Biochemist: The target is Replication initiator protein A from Parvimonas: MKLLIKDRLFRDIPKVLNLSNENCYLIPKELFNEYYQNLSLGAKMLYGIYLDKLISEDVLKDEEGFLFFEFTIEEMNEALSVSTITSLKYKKELLKNDLLIQKDKKDKKSQNIYYLLKPNGM

The starting binder is: SDDYFAVDLNPAHPGGRSGLRNLLRDLMLAVAEDQVRRMPDPEERERQLRRMREAADELVERRLEED

Here is the predicted structure of the unmutated complex.
Amino acid sequence: MKLLIKDRLFRDIPKVLNLSNENCYLIPKELFNEYYQNLSLGAKMLYGIYLDKLISEDVLKDEEGFLFFEFTIEEMNEALSVSTITSLKYKKELLKNDLLIQKDKKDKKSQNIYYLLKPNGM
Amino acid sequence: SDDYFAVDLNPAHPGGRSGLRNLLRDLMLAVAEDQVRRMPDPEERERQLRRMREAADELVERRLEED
């Protein structure tokens, strides 16, 4: 199970994502397969918003070379134009469906760290 | 690549539609375009796309109500 998680982490940004989609959110088509039928449309949209962060200049890389990012609640609310409660509901869906990993803060001043996971079949 | 639906970024409008509603509308239409691409009859494809565009706002509201 641990090895399957590492296979789903991002190490490299596909060149197609960097070149063709500067002004778009990208949502994997795999999120619309039957496996993810219980994932709301809003949660699928949030995945695309997180993926946009992952392909941005703000992306971070851990010691093993896996990509991660920081994302504030304010950024999430602004991107979706919804309440904090709604934003957290969609984030919870991604966590529950193994599309997102949230790591604990190192200290009180740091932001939460997230790893995005490739959808099953991707 | 053909592995992703693309949703254009929407400008924020203080008096306009919410960002989420616009994003979901565009996402639903992108999915619909992909689904009808598989239809062999181009006239039927065009009719289905027109129907989806006409119904898009109502369909978004339904999905948000189910959430």
């Amino acid at each position: 199970m641990k090895l399957l998680i590492k296979d789903r982490l991002f190490r490299d940004i596909p060149k197609v994502l960097n070149l063709s989609n500067e002004n778009c959110y990208l949502i994997p088509k795999e999120l619309f397969n039957e496996y993810y039928q219980n994932l709301s449309l809003g949660a699928k949209m949030l995945y695309g918003i997180y993926l946009d962060k992952l392909i941005s200049e703000d992306v971070l890389k851990d010691e093993e070379g896996f990509l991660f990012f920081e994302f504030t609640i304010e950024e999430m609310n602004e991107a979706l134009s919804v309440s904090t409660i709604t934003s957290l509901k969609y984030k919870k869906e991604l966590l529950k469906n193994d599309l997102l990993i949230q790591k604990d803060k190192k200290d009180k001043k740091s932001q939460n760290i997230y790893y995005l996971l490739k959808p099953n079949g991707m | 690549s053909d592995d992703y639906f693309a949703v254009d970024l929407n400008p924020a409008h203080p008096g306009g539609r919410s960002g989420l509603r616009n994003l979901l509308r565009d996402l639903m239409l992108a999915v619909a375009e992909d689904q009808v691409r598989r239809m062999p009859d181009p006239e039927e494809r065009e009719r289905q796309l027109r129907r989806m565009r006409e119904a898009a706002d109502e369909l978004v509201e339904r999905r948000l109500e189910e959430d």

Structural biologist: Every structure and binding outcome here comes from prediction, not measurement.

Biochemist: What does L9P do, in the loop after the binder's strand?

Structural biologist: Predicted affinity is higher. L9 lies against the target's N23 and Y25, with a backbone hydrogen bond to N23. Proline gives up that bond but still touches both residues, and its ring may steady the loop in a useful shape. This mutant becomes the parent sequence.

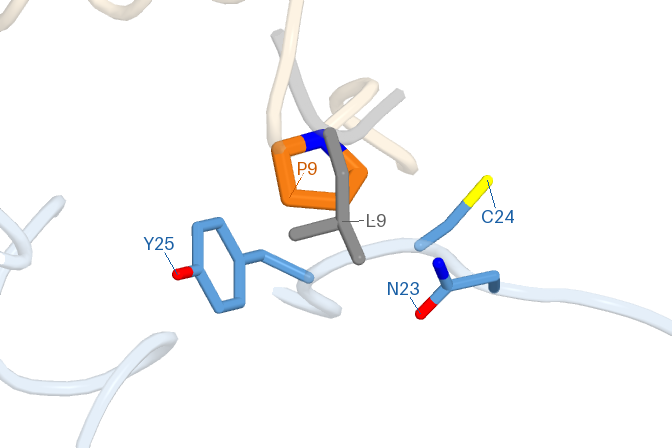
L9P beside target N23, C24 and Y25, with the old side chain gray, the new one orange and target residues blue. These views use one predicted model apiece and draw its polar contacts as dashes; the description keeps to bonds found in a majority of the models.

Biochemist: And L27F, in the first helix?

Structural biologist: It is strongly disfavored by the calculation. Phenylalanine meets the same target residues as leucine: I27, F32 and L41. Nearby, the binder's M28 loses target L41 while its R63 gains it. The rigid ring may fit this hydrophobic patch poorly, though the contacts alone don't explain so large a drop.

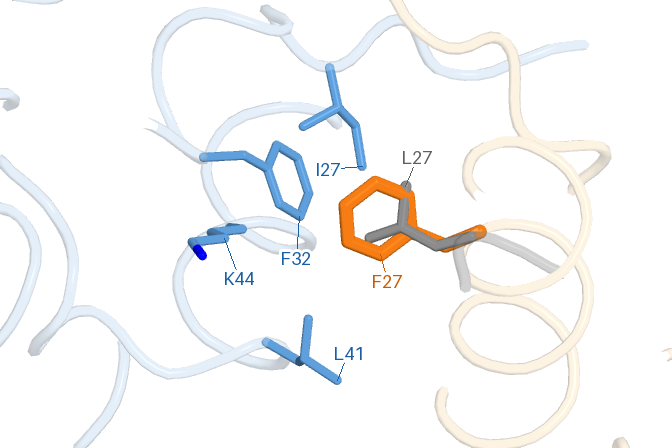
L27F with target I27, F32, L41 and K44.

Biochemist: What about L24Q, a turn earlier?

Structural biologist: That is predicted to diminish binding sharply. Leucine rests on the target's L41 and M45, whereas glutamine keeps only L41, and the binder's L23 also loses target Y25. A polar amide probably sits badly among these greasy side chains.

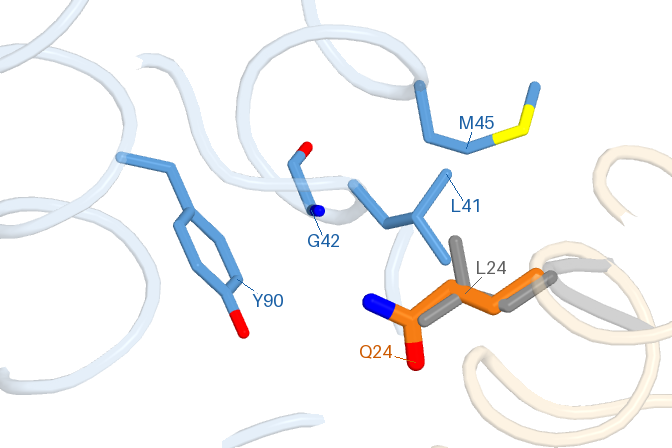
L24Q with target L41, G42, M45 and Y90.

Biochemist: How does F5W/L64E/D67N fare?

Structural biologist: It badly underperforms in silico, with no reliable docking. In the parent sequence, F5 on the strand lies against the target's K29 and F32, L64 in the second helix grazes target Y90, and the terminal D67 hydrogen-bonds through its backbone to target K89. Tryptophan may be too bulky, but the three mutations can't be separated.

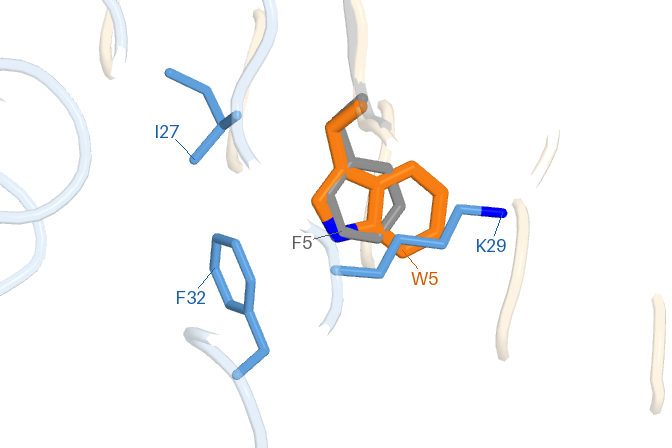
F5W with target I27, K29 and F32.

Biochemist: What happens with V7Y, on the strand?

Structural biologist: Predicted affinity is far lower, and the binder's placement becomes uncertain. V7 pairs its backbone with the target's Y25 and tucks its side chain against target I27 and M45. Valine is compact and suits strands, and there is probably no room for tyrosine.

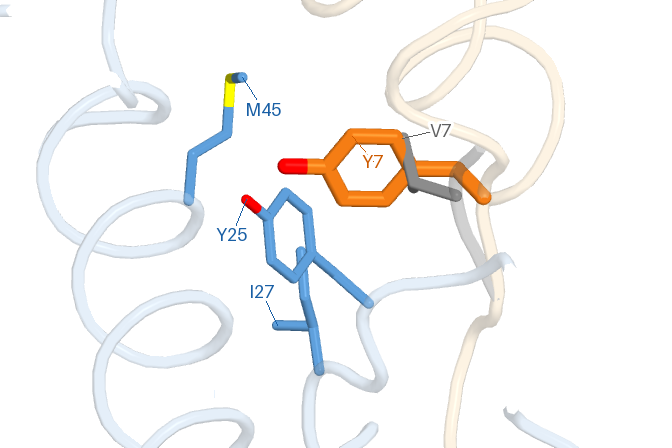
V7Y with target Y25, I27 and M45.

Biochemist: And F5K?

Structural biologist: It is computed to be highly unfavorable, leaving no trustworthy binding mode. Lysine could in principle keep F5's backbone bond to the target's I27. However, it removes the aromatic ring from target F32 and would bring positive charge near target K29, and either could be costly.

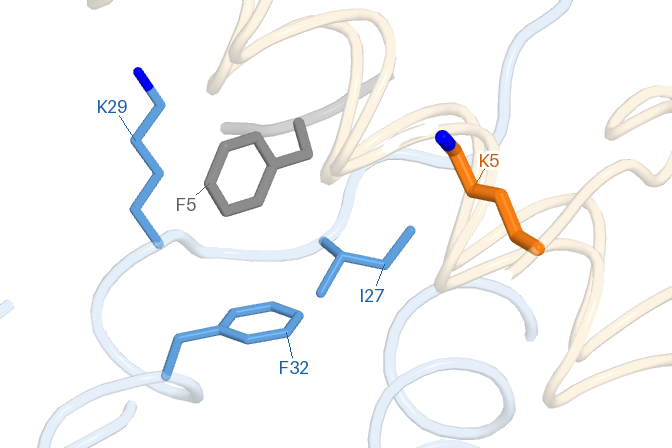
F5K laid onto the earlier design's pose, with target I27, K29 and F32.

Biochemist: How about F5Q/L23F/L27P?

Structural biologist: The calculation heavily disfavors it and finds no dependable arrangement. Glutamine removes the ring at position 5, phenylalanine enlarges a helix residue that sat against the target's Y25 and M45, and proline at 27 probably disrupts that helix. Any of them could be responsible.

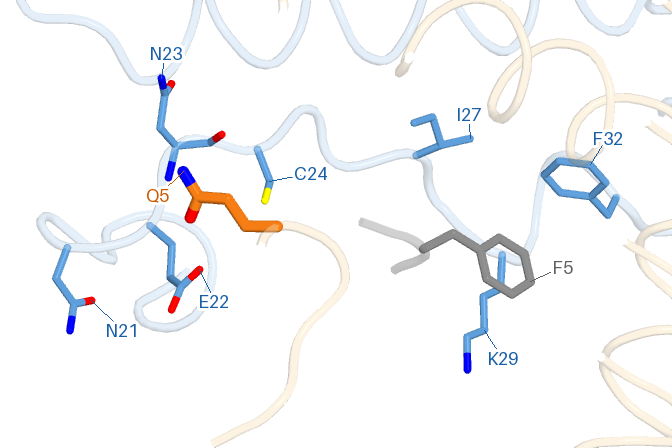
F5Q laid onto the earlier design's pose, with target N21, E22, N23, C24, I27, K29 and F32.

Biochemist: What does Y4R do, at the start of the strand?

Structural biologist: Predicted affinity falls steeply, and the docking is no longer clear. Y4 nestles among the target's L17, L26, I27, P28, L51 and M122. That largely nonpolar site plausibly needs a broad ring and offers little to compensate a buried charge.

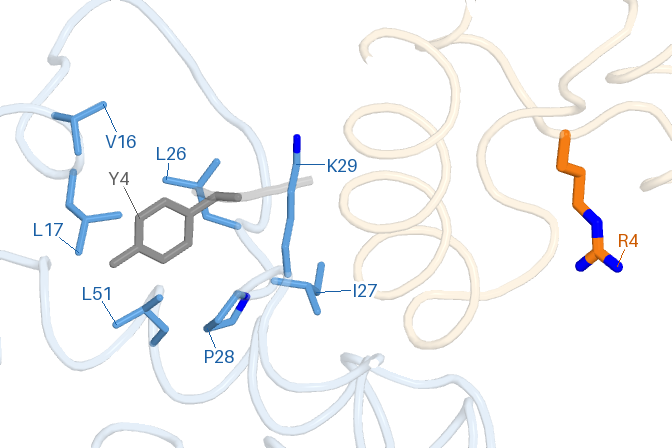
Y4R laid onto the earlier design's pose, with target V16, L17, L26, I27, P28, K29 and L51.

Biochemist: What comes of D3Y/V7L/V31M?

Structural biologist: This mutant underperforms in silico by a wide margin. The binder shifts, and Y3 occupies much of Y4's site, touching the target's L26, I27, P28 and L51. The backbone bond to target K29 passes from position 3 to D2. L7 loses valine's strand pairing and only brushes target N23 and C24, while M31 keeps the contact with target F32. The strand seems to slip out of register, though no single mutation can be blamed.

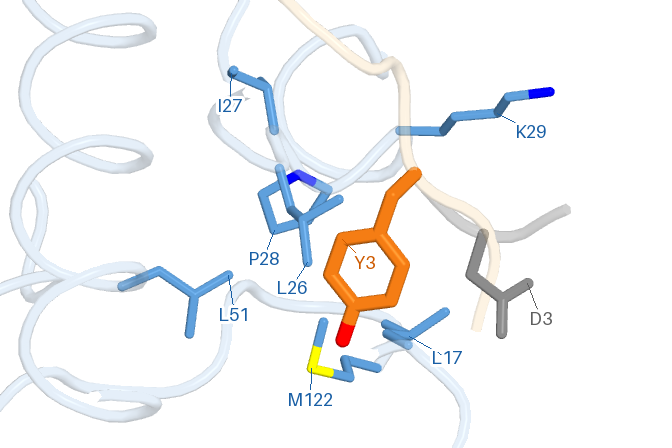
D3Y with target L17, L26, I27, P28, K29, L51 and M122.

Biochemist: And D3P/A6R/D67E?

Structural biologist: Together they are predicted to boost binding. P3, in the opening loop, keeps the backbone bond to the target's K29 and takes over target V16 from the binder's S1. R6 reaches target L26 as well as C24, which alanine already touched. E67, longer than aspartate, forms a salt bridge with target K89, hydrogen-bonds to Y90 and touches S40. The binder's R63 also meets target L41. Each mutation may contribute, and all three enter the parent sequence.

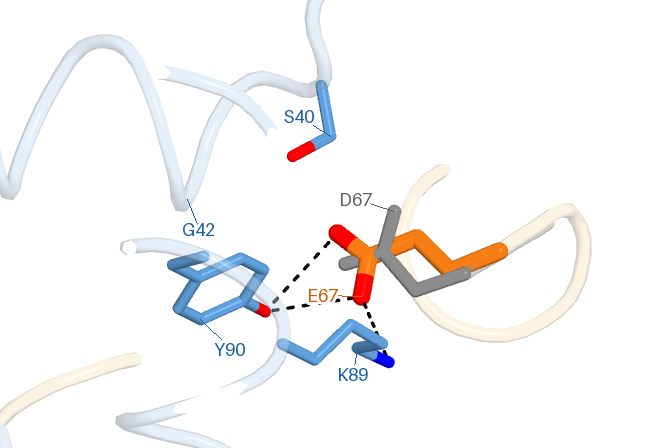
D67E with target S40, G42, K89 and Y90.

Biochemist: What about D34S, in the first helix?

Structural biologist: It is computed to be unfavorable. D34 forms a salt bridge with the target's K29, while serine makes no lasting contact. The binder's E67 also loses its bridge to target K89, though it gains a hydrogen bond to the backbone of target L41. The lost charge pairs apparently outweigh that bond and the relief of binder R37 no longer sitting near K29.

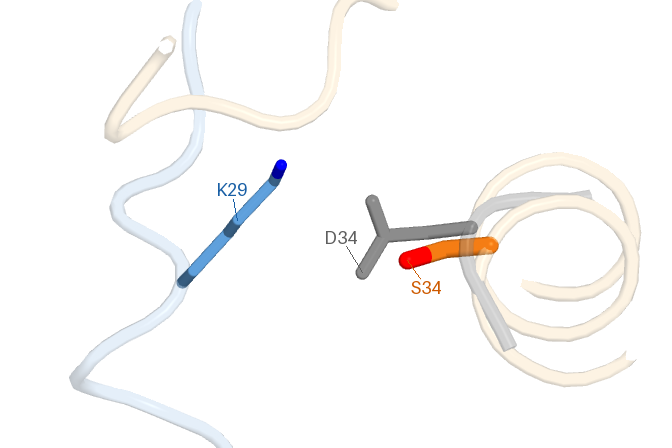
D34S with target K29.

Biochemist: How does P3A/L20V/D34E do?

Structural biologist: Predicted affinity is much lower. A3 loses the target's V16. In the first helix, V20 keeps leucine's contacts with target L80 and V82 but no longer reaches Y90. E34 preserves the bridge to target K29, and the binder's D2 adds another, yet E67 loses its bridge to target K89. The smaller side chains may loosen the fit, but neither is tested alone.

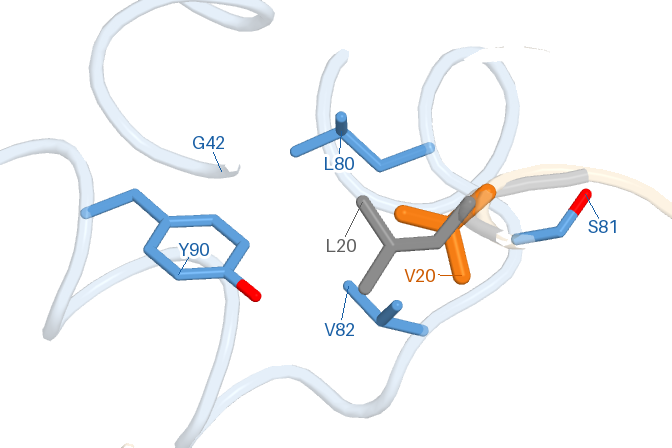
L20V with target G42, L80, S81, V82 and Y90.

Biochemist: And R63N, in the second helix?

Structural biologist: Predicted affinity is essentially unchanged. Asparagine touches the target's L41 as arginine does, suggesting that this contact needs neither length nor charge. The parent sequence keeps R63.

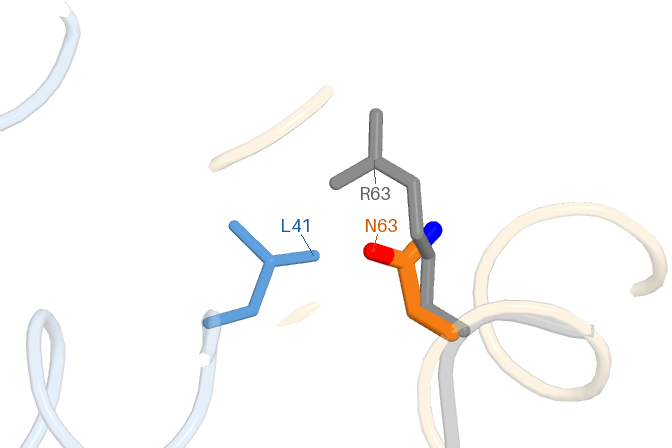
R63N with target L41.

Biochemist: What if it is combined as H13P/L20H/R63N?

Structural biologist: That mutant is disfavored by the calculation. N63 still touches the target's L41, and loop position 13 has no stable target contact with either residue. H20 retains leucine's neighbors, adds target S81 and hydrogen-bonds to target Y90 and the L80 backbone, but loses the backbone-to-backbone bond with L80. Since R63N alone is neutral, the cost may come from a polar ring at a greasy site or from proline reshaping the loop.

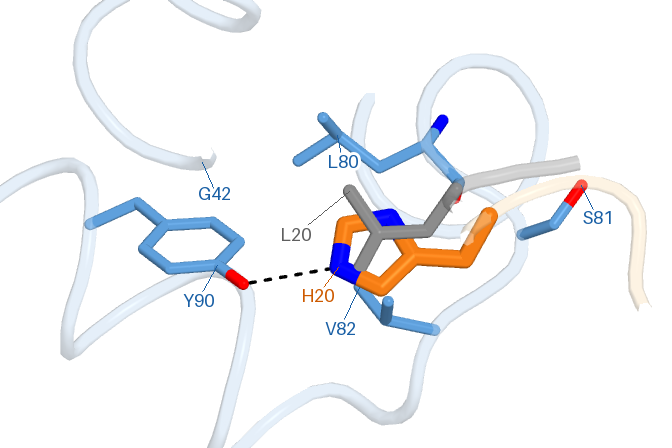
L20H with target G42, L80, S81, V82 and Y90.

Biochemist: What does R6M/V7M/E67M give?

Structural biologist: It is predicted to diminish binding greatly. M6 keeps arginine's contacts with the target's C24 and L26. M7 holds the backbone bond to target Y25 but loses I27 and M45, and the binder's L23 loses target Y25. M67 cannot form glutamate's salt bridge to target K89 or its side-chain hydrogen bond to Y90. Losses at both 7 and 67 could matter.

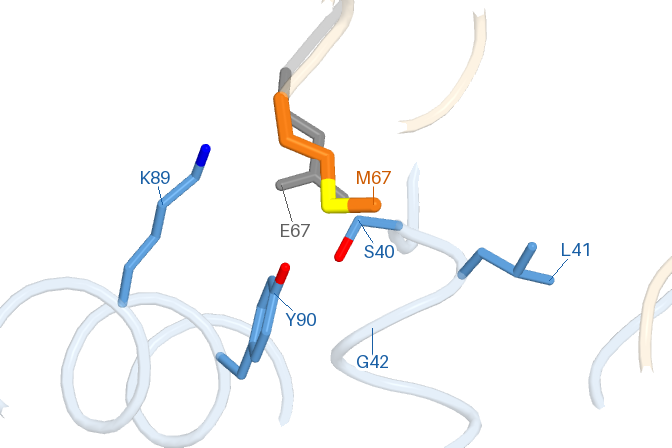
E67M with target S40, L41, G42, K89 and Y90.

Biochemist: And L20F/L27M/V31R?

Structural biologist: It is computed to be very unfavorable, with no convincing placement on the target. All three sit on the first helix's hydrophobic face. Phenylalanine adds bulk by the target's L80 and V82, methionine adds flexibility by target I27, and arginine brings charge toward target F32. Their individual effects are unresolved.

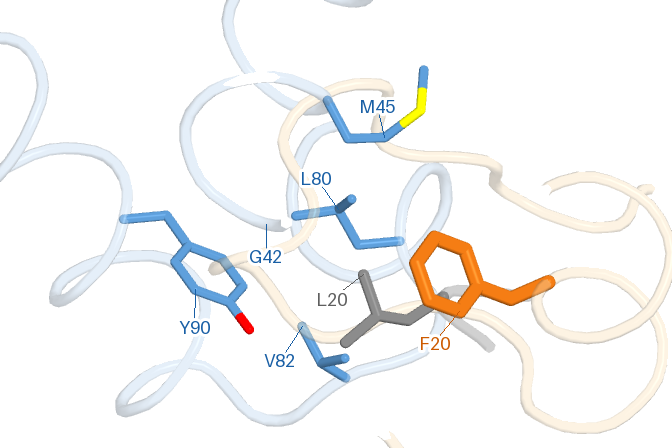
L20F laid onto the earlier design's pose, with target G42, M45, L80, V82 and Y90.

Biochemist: Which design comes out best overall?

Structural biologist: The one carrying D3P/A6R/L9P/D67E, with a confidently modelled interface and far higher predicted affinity than the start: SDPYFRVDPNPAHPGGRSGLRNLLRDLMLAVAEDQVRRMPDPEERERQLRRMREAADELVERRLEEE

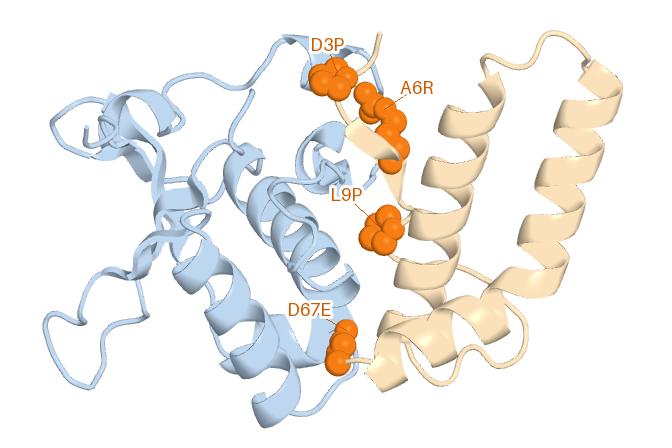
The final complex, with the target pale blue, the binder pale orange and side chains that differ from the start as orange spheres.

Biochemist: So what does this target want from a binder?

Structural biologist: The predictions favor a short strand paired with the target's Y25 and I27. It carries aromatic Y4 in the site around target L26 and L51, F5 against target F32, and compact V7 against target I27 and M45. Proline is favored at 9, while P3 and R6 have support only in combination with E67.

Alongside, they favor a helix with aliphatic side chains at 20, 23, 24, 27, 28 and 31, covering the target's Y25, I27, F32, L41, M45, L80 and V82. The evidence is clearest for the leucines at 24 and 27. Acidic residues at 34 and 67 complement the target's K29 and K89, and position 63 tolerates asparagine.

The things to avoid are positive charge at 4 or 5, aromatic bulk at 7 or 27, a polar side chain at 24 and loss of the acid at 34. Hydrophobicity alone isn't enough, since the calculation also appears to demand a close match in size and shape.